Mutating a minibinder against the phage PhiH1 repressor

A loop tryptophan, with its broad aromatic ring, was the most distinctive residue of the binding site on the phage PhiH1 repressor protein from Halobacteria. Several acidic side chains lay nearby.

Target sequence, possibly one domain of the protein: MTQMRRMGRWMYTVDERILEHLSEEAWASPSTMEAESEFQQLGADSEYIEQRCGQLVERELVAPIINGGRMYEITRWGLAYLRGDLDASHLQKWGRY

Starting binder, 63 residues: NFPPGMSPREVKRQTKIRNLESDIRTLTQLLKEEAGKSKPYRIAAAKKELAIAKRALAAARAQ

The two are predicted to dock like this:
């Protein structure tokens, strides 16, 4: 049974879809995510997905597989979030307030 | 740069093509450099992503 996720106020629906996608697929880029039907249903283009991937990287929920690259994998913290084991409201960066 | 007067739809299509071509180059180089060096799950992930990128590229070009 899926635990209730504890979203941060900084998060959008596309962020959860990115995390879910990366938990199911080991790697993905914003371009290949944009091509998937669930991202198209959200109206999320690759530019928006890339912006959100940057926010997820800043909070250590995803990581680029190559330094400076455009392909991402989910971290153990991202997996913990999806399980309801991490409160994303505590994943704040200096300067966002 | 895209030609002046190109429709927003065509600009978006060409941008998608360019990004997918870049993704394919990156994955192809990664597979070359990591052959025999990386854990099997990294190689399998790269191959899967490459196949997805190639399919998306073909679809974008067909429009």
């Amino acid at each position: 049974m899926t635990q209730m996720r504890r979203m941060g106020r900084w998060m959008y629906t596309v962020d959860e879809r990115i995390l879910e996608h990366l938990s199911e697929e080991a790697w993905a880029s914003p371009s290949t995510m944009e091509a998937e039907s669930e991202f198209q249903q959200l109206g999320a283009d690759s530019e928006y997905i890339e912006q959100r991937c940057g926010q997820l990287v800043e909070r250590e929920l995803v990581a680029p597989i190559i330094n400076g690259g455009r392909m991402y994998e989910i971290t153990r913290w991202g997996l913990a979030y999806l399980r309801g084991d991490l409160d994303a409201s505590h994943l704040q960066k200096w300067g966002r307030y | 740069n895209f030609p002046p007067g190109m429709s927003p739809r065509e600009v978006k299509r060409q941008t998608k093509i360019r990004n997918l071509e870049s993704d394919i180059r990156t994955l192809t180089q990664l597979l070359k450099e990591e052959a025999g060096k990386s854990k099997p799950y990294r190689i399998a992930a790269a191959k899967k992503e490459l196949a997805i990128a190639k399919r998306a590229l073909a679809a974008a070009r067909a429009q």

Nothing was measured: every structure was computed, and every outcome was inferred from those structures. The binder met the target with two helices, both touching the target's Trp27. Each candidate was built on and compared with the running best, initially the starting design.

1. Glutamate went in place of the binder's Leu30, which rested against the target's Trp27 from helix 1. The mutation was predicted to weaken binding. No reliable pose emerged; a short, negatively charged side chain was probably a poor partner for the ring.

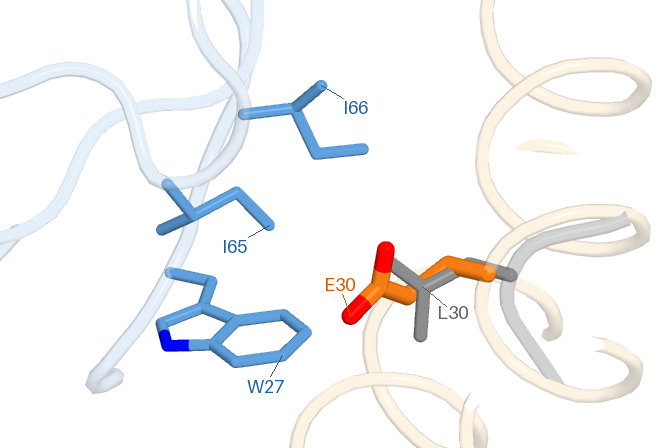
Glutamate in place of Leu30 near Trp27, Ile65 and Ile66, with the old side chain gray, the new one orange and target residues blue. The close-ups each come from a single predicted structure, whose polar contacts are dashed; only those that persist from model to model count as bonds in the text.

2. Isoleucine replaced Leu20, a helix 1 residue lying against the target's Ser31. This was predicted to be harmless. The similarly sized isoleucine kept that contact, although the binder's Asp23 lost touch with the target's Met71. The running best stood.

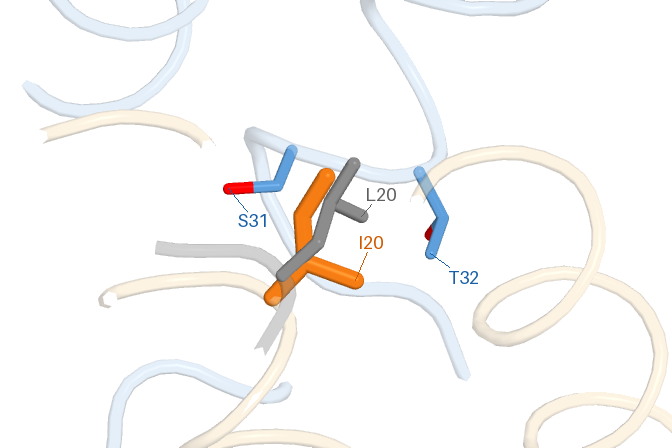
Isoleucine in place of Leu20, beside the target's Ser31 and Thr32.

3. Tyrosine was tried in place of Ala53, which grazed the target's Thr32 from helix 2. The candidate came out about level in the prediction and was set aside. The binder sat differently, with the tyrosine against the target's Ile66 and hydrogen-bonded to the Asn67 backbone, apparently trading one fit for a comparable one.

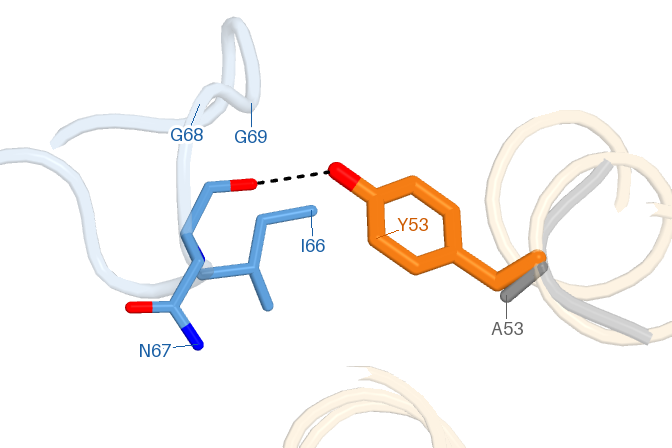
Tyrosine in place of Ala53 near the target's Ile66 and Asn67, with the old binder laid onto the new pose.

4. Lysine in place of Leu20 came with alanine in place of Glu49. The leucine had touched the target's Ser31; the glutamate, on helix 2, had contacted Ala28, Thr32 and Met71 and hydrogen-bonded to Thr32 and the Ser29 backbone. The pair was predicted to be damaging. The binder could not be placed with confidence, and either mutation might have been responsible.

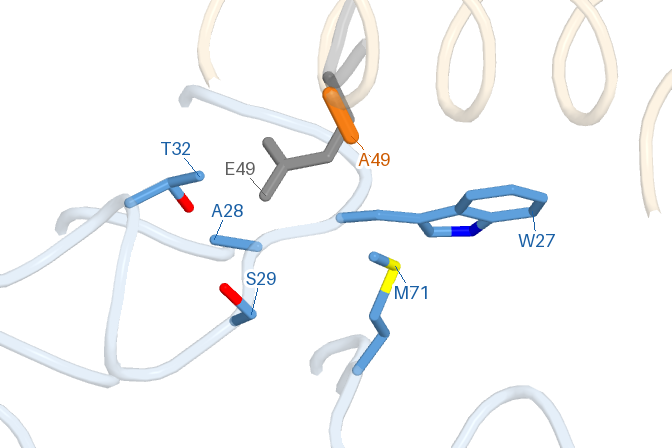
Alanine in place of Glu49 near the target's Ala28, Ser29, Thr32 and Met71, laid onto the earlier pose.

5. Valine replaced both Leu20, next to the target's Ser31, and Ala46, which met Trp27 from helix 2. Together they were expected to hurt, and the pose was uncertain. Valine might have fallen short at 20 or crowded the ring at 46, and its branched shape generally suits helices less well.

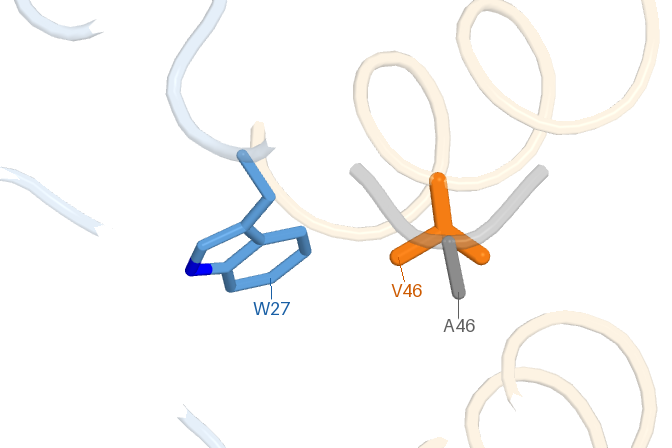
Valine in place of Ala46, beside the target's Trp27.

6. Alanine went in place of Leu30 and tryptophan in place of Ala46, changing two contacts with the target's Trp27. The candidate came out far behind in the prediction, with no dependable pose. Removing bulk on one side of the ring and adding it on another might have spoiled the fit.

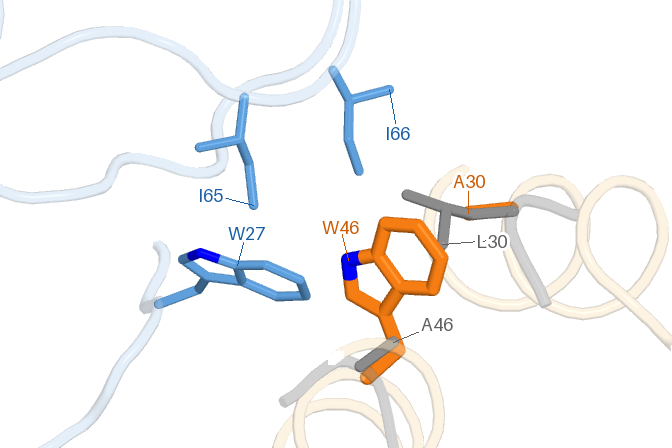
Tryptophan in place of Ala46 and alanine in place of Leu30, with the target's Trp27, Ile65 and Ile66.

7. On helix 2, alanine replaced Arg42, which leaned on the target's Trp27, and glutamate replaced Ala45, which brushed Ala26 and Trp27. The combination was predicted to be harmful. The pose was unresolved, but both mutations made the binder more negative, which plausibly suited this acidic site poorly.

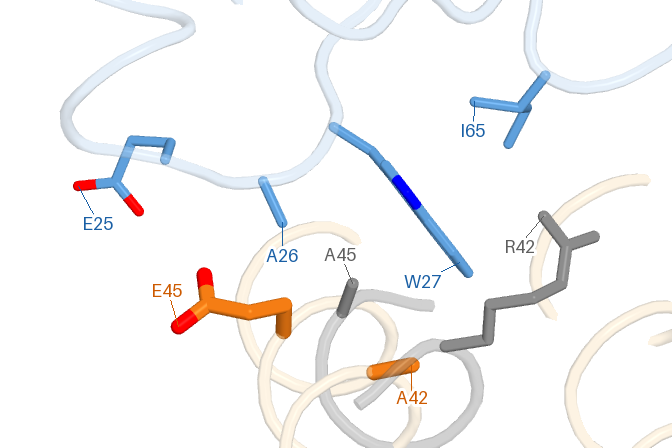
Glutamate in place of Ala45 and alanine in place of Arg42, near the target's Glu25, Ala26 and Trp27.

8. Valine took the place of Ile52, which lay against the target's Thr32, and serine that of Arg55, which only just reached Glu36. Both together were predicted to be tolerated, leaving the running best unchanged. Valine preserved the Thr32 contact and serine made no lasting one, suggesting that the arginine had contributed little.

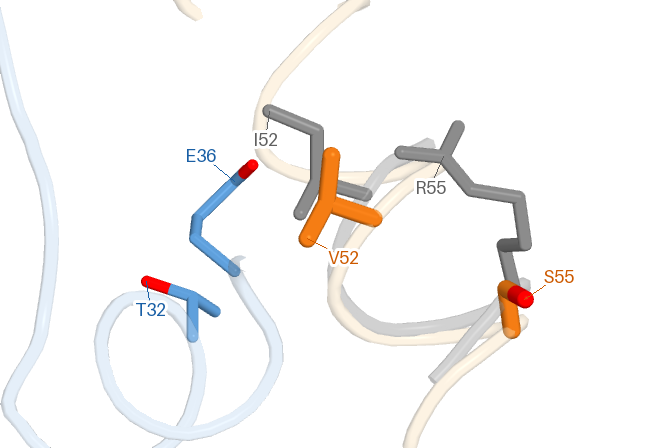
Valine in place of Ile52 and serine in place of Arg55, with the target's Thr32 and Glu36.

9. Threonine went in place of Glu49, the residue contacting the target's Ala28, Ser29, Thr32 and Met71. It was predicted to strengthen binding greatly and became the running best. Thr49 hydrogen-bonded to the Trp27 backbone and nestled against Trp27 and Thr32, while the binder's Ala45 settled onto the target's Ala26. A compact, neutral side chain probably let helix 2 sit closer and avoided burying a charge.

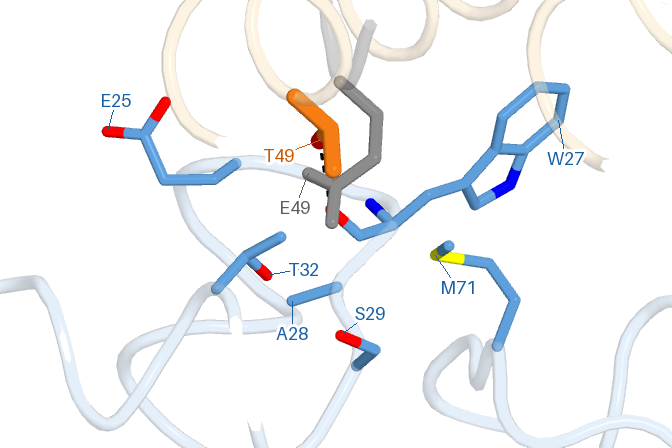
Threonine in place of Glu49, among the target's Trp27, Ala28, Ser29, Thr32 and Met71.

10. In the Thr49 design, valine replaced Lys48, which lay along the target's Glu25 and formed a salt bridge with it. This was expected to hurt. Valine scarcely reached Glu25, so the lost charge pair was the likely cause.

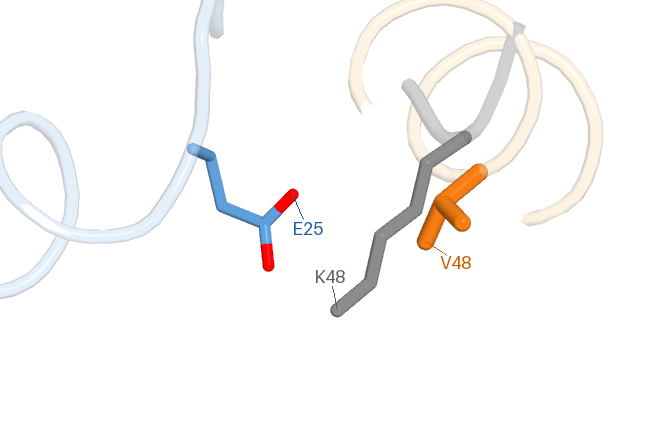
Valine in place of Lys48, beside the target's Glu25.

11. Serine went in place of Asp23, which hydrogen-bonded to the target's Ser29 and touched Met71 from helix 1, and histidine in place of Ala53, at the edge of Thr32. The pair was predicted to be severely damaging, and no trustworthy pose was found. Tyrosine had been accommodated at 53, which cast suspicion on losing the aspartate without clearing the histidine.

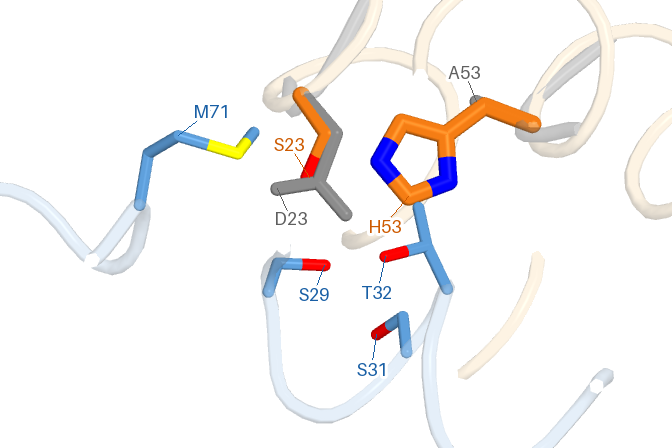
Serine in place of Asp23 and histidine in place of Ala53, laid onto the earlier pose near the target's Ser29, Thr32 and Met71.

12. Isoleucine replaced Leu30, still in contact with the target's Trp27. The prediction was essentially unchanged, and the running best stayed. Ile30 turned to the target's Ile66, and the binder's Leu27 picked up Trp27. Those gains seemed to offset contacts lost from the binder's Ala45 to Ala26 and from Thr49 to Thr32.

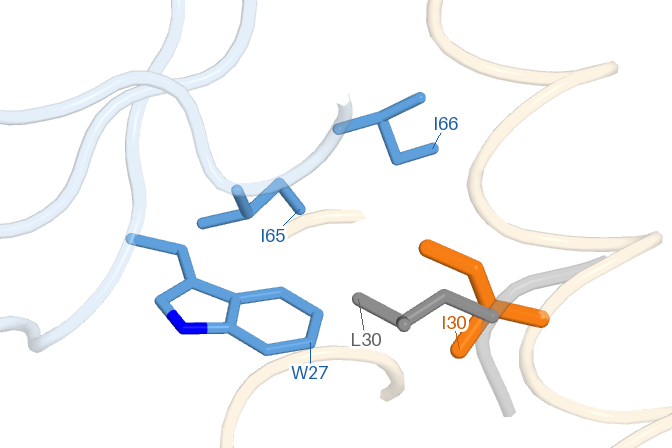
Isoleucine in place of Leu30, near the target's Trp27, Ile65 and Ile66.

13. Leucine replaced Arg42, which touched the target's Trp27 and now formed a salt bridge with Glu73, while isoleucine replaced Thr49, the partner of Trp27 and Thr32. The candidate came out behind in the prediction. Leu42 found no stable contact, Ile49 kept both neighbors but lacked the backbone hydrogen bond, and the binder's Ala45 left Ala26. Either lost polar interaction could have mattered.

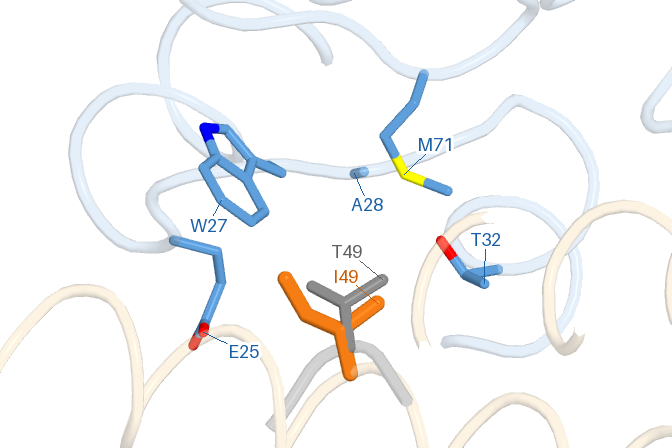
Isoleucine in place of Thr49, near the target's Trp27, Ala28 and Thr32.

14. Arginine went in place of Leu30, against the target's Trp27, and leucine in place of Ala45, against Ala26. The pair was predicted to be advantageous and joined Thr49 in the running best. Arg30 lay against Trp27 and Ile65 and hydrogen-bonded to the Ile65 backbone, while Leu45 covered Glu25 as well as Ala26. Longer side chains probably extended the fit, though the credit could not be divided.

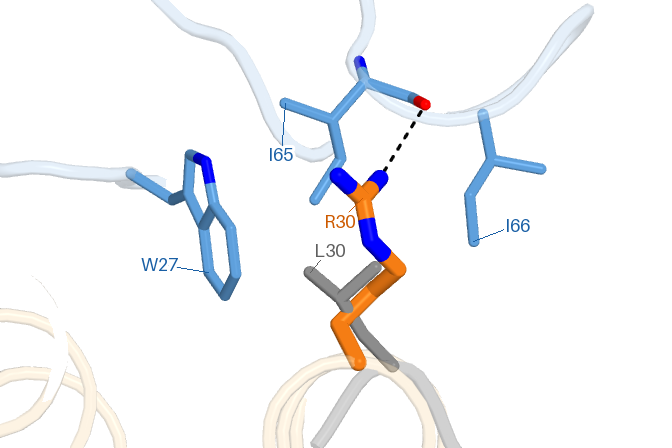
Arginine in place of Leu30, with the target's Trp27, Ile65 and Ile66.

15. Glutamate replaced the new Arg30, which contacted the target's Trp27 and Ile65, and lysine replaced Ala56, which skimmed Ala35 from helix 2. This was predicted to weaken binding sharply, and the pose was unreliable. Glutamate could not donate arginine's hydrogen bond and had fared poorly here in candidate 1, though the lysine might also have contributed.

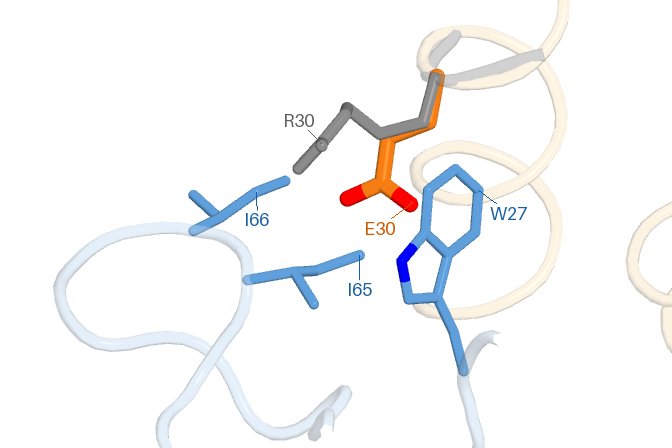
Glutamate in place of Arg30 near the target's Trp27, Ile65 and Ile66, laid onto the earlier pose.

16. Lysine went in place of Tyr41, which had no persistent target contact, and serine in place of Ala56, at the fringe of the target's Ala35. The pair was predicted to be helpful and was kept. Neither residue gained a contact, so their own interactions did not explain the result. The binder's Arg42, however, gained a contact with Ala26 and regained its salt bridge to Glu73, perhaps indirectly.

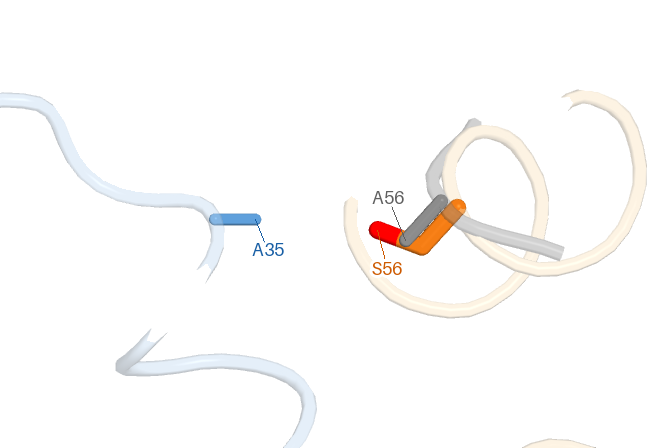
Serine in place of Ala56, beside the target's Ala35.

Candidate 16 was the best overall, combining Arg30, Lys41, Leu45, Thr49 and Ser56. It came out far ahead of the starting design in the prediction, with a confidently modelled interface.

Final binder: NFPPGMSPREVKRQTKIRNLESDIRTLTQRLKEEAGKSKPKRIALAKKTLAIAKRSLAAARAQ

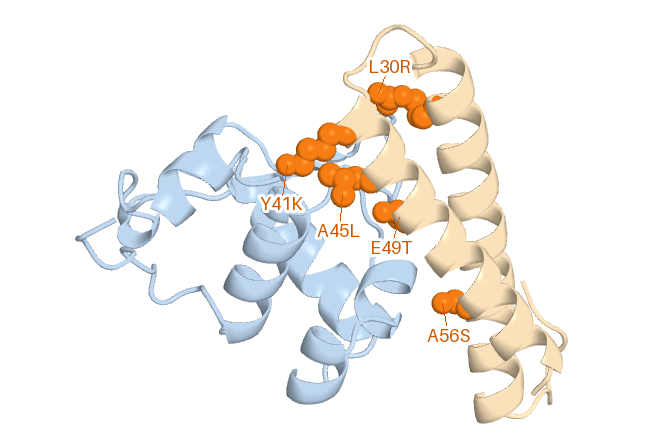
The final complex, with the target pale blue, the binder pale orange and the side chains that differ from the start as orange spheres.

The predictions favored a binder that enclosed the target's Trp27, here with Leu27, Arg30, Glu34 and Ala46. The clearest preference was for threonine at binder position 49, small and able to hydrogen-bond to the Trp27 backbone. Position 30 accepted leucine or isoleucine, and arginine there was favored jointly with leucine at 45. Positions 20 and 52 appeared to suit aliphatic side chains against the target's Ser31 and Thr32.

Around this core, the favored design matched charges: binder Lys48 with target Glu25, Arg42 with Glu73, Lys12 with Asp45, Lys16 with Glu34, and Asp23 with Arg70, the aspartate also hydrogen-bonding to Ser29. The predictions argued against glutamate at 30 or 49 and against giving up Lys48. On the weaker evidence of paired mutations, they also discouraged enlarging Ala46, placing an acid at 45, or removing Asp23 or Arg42.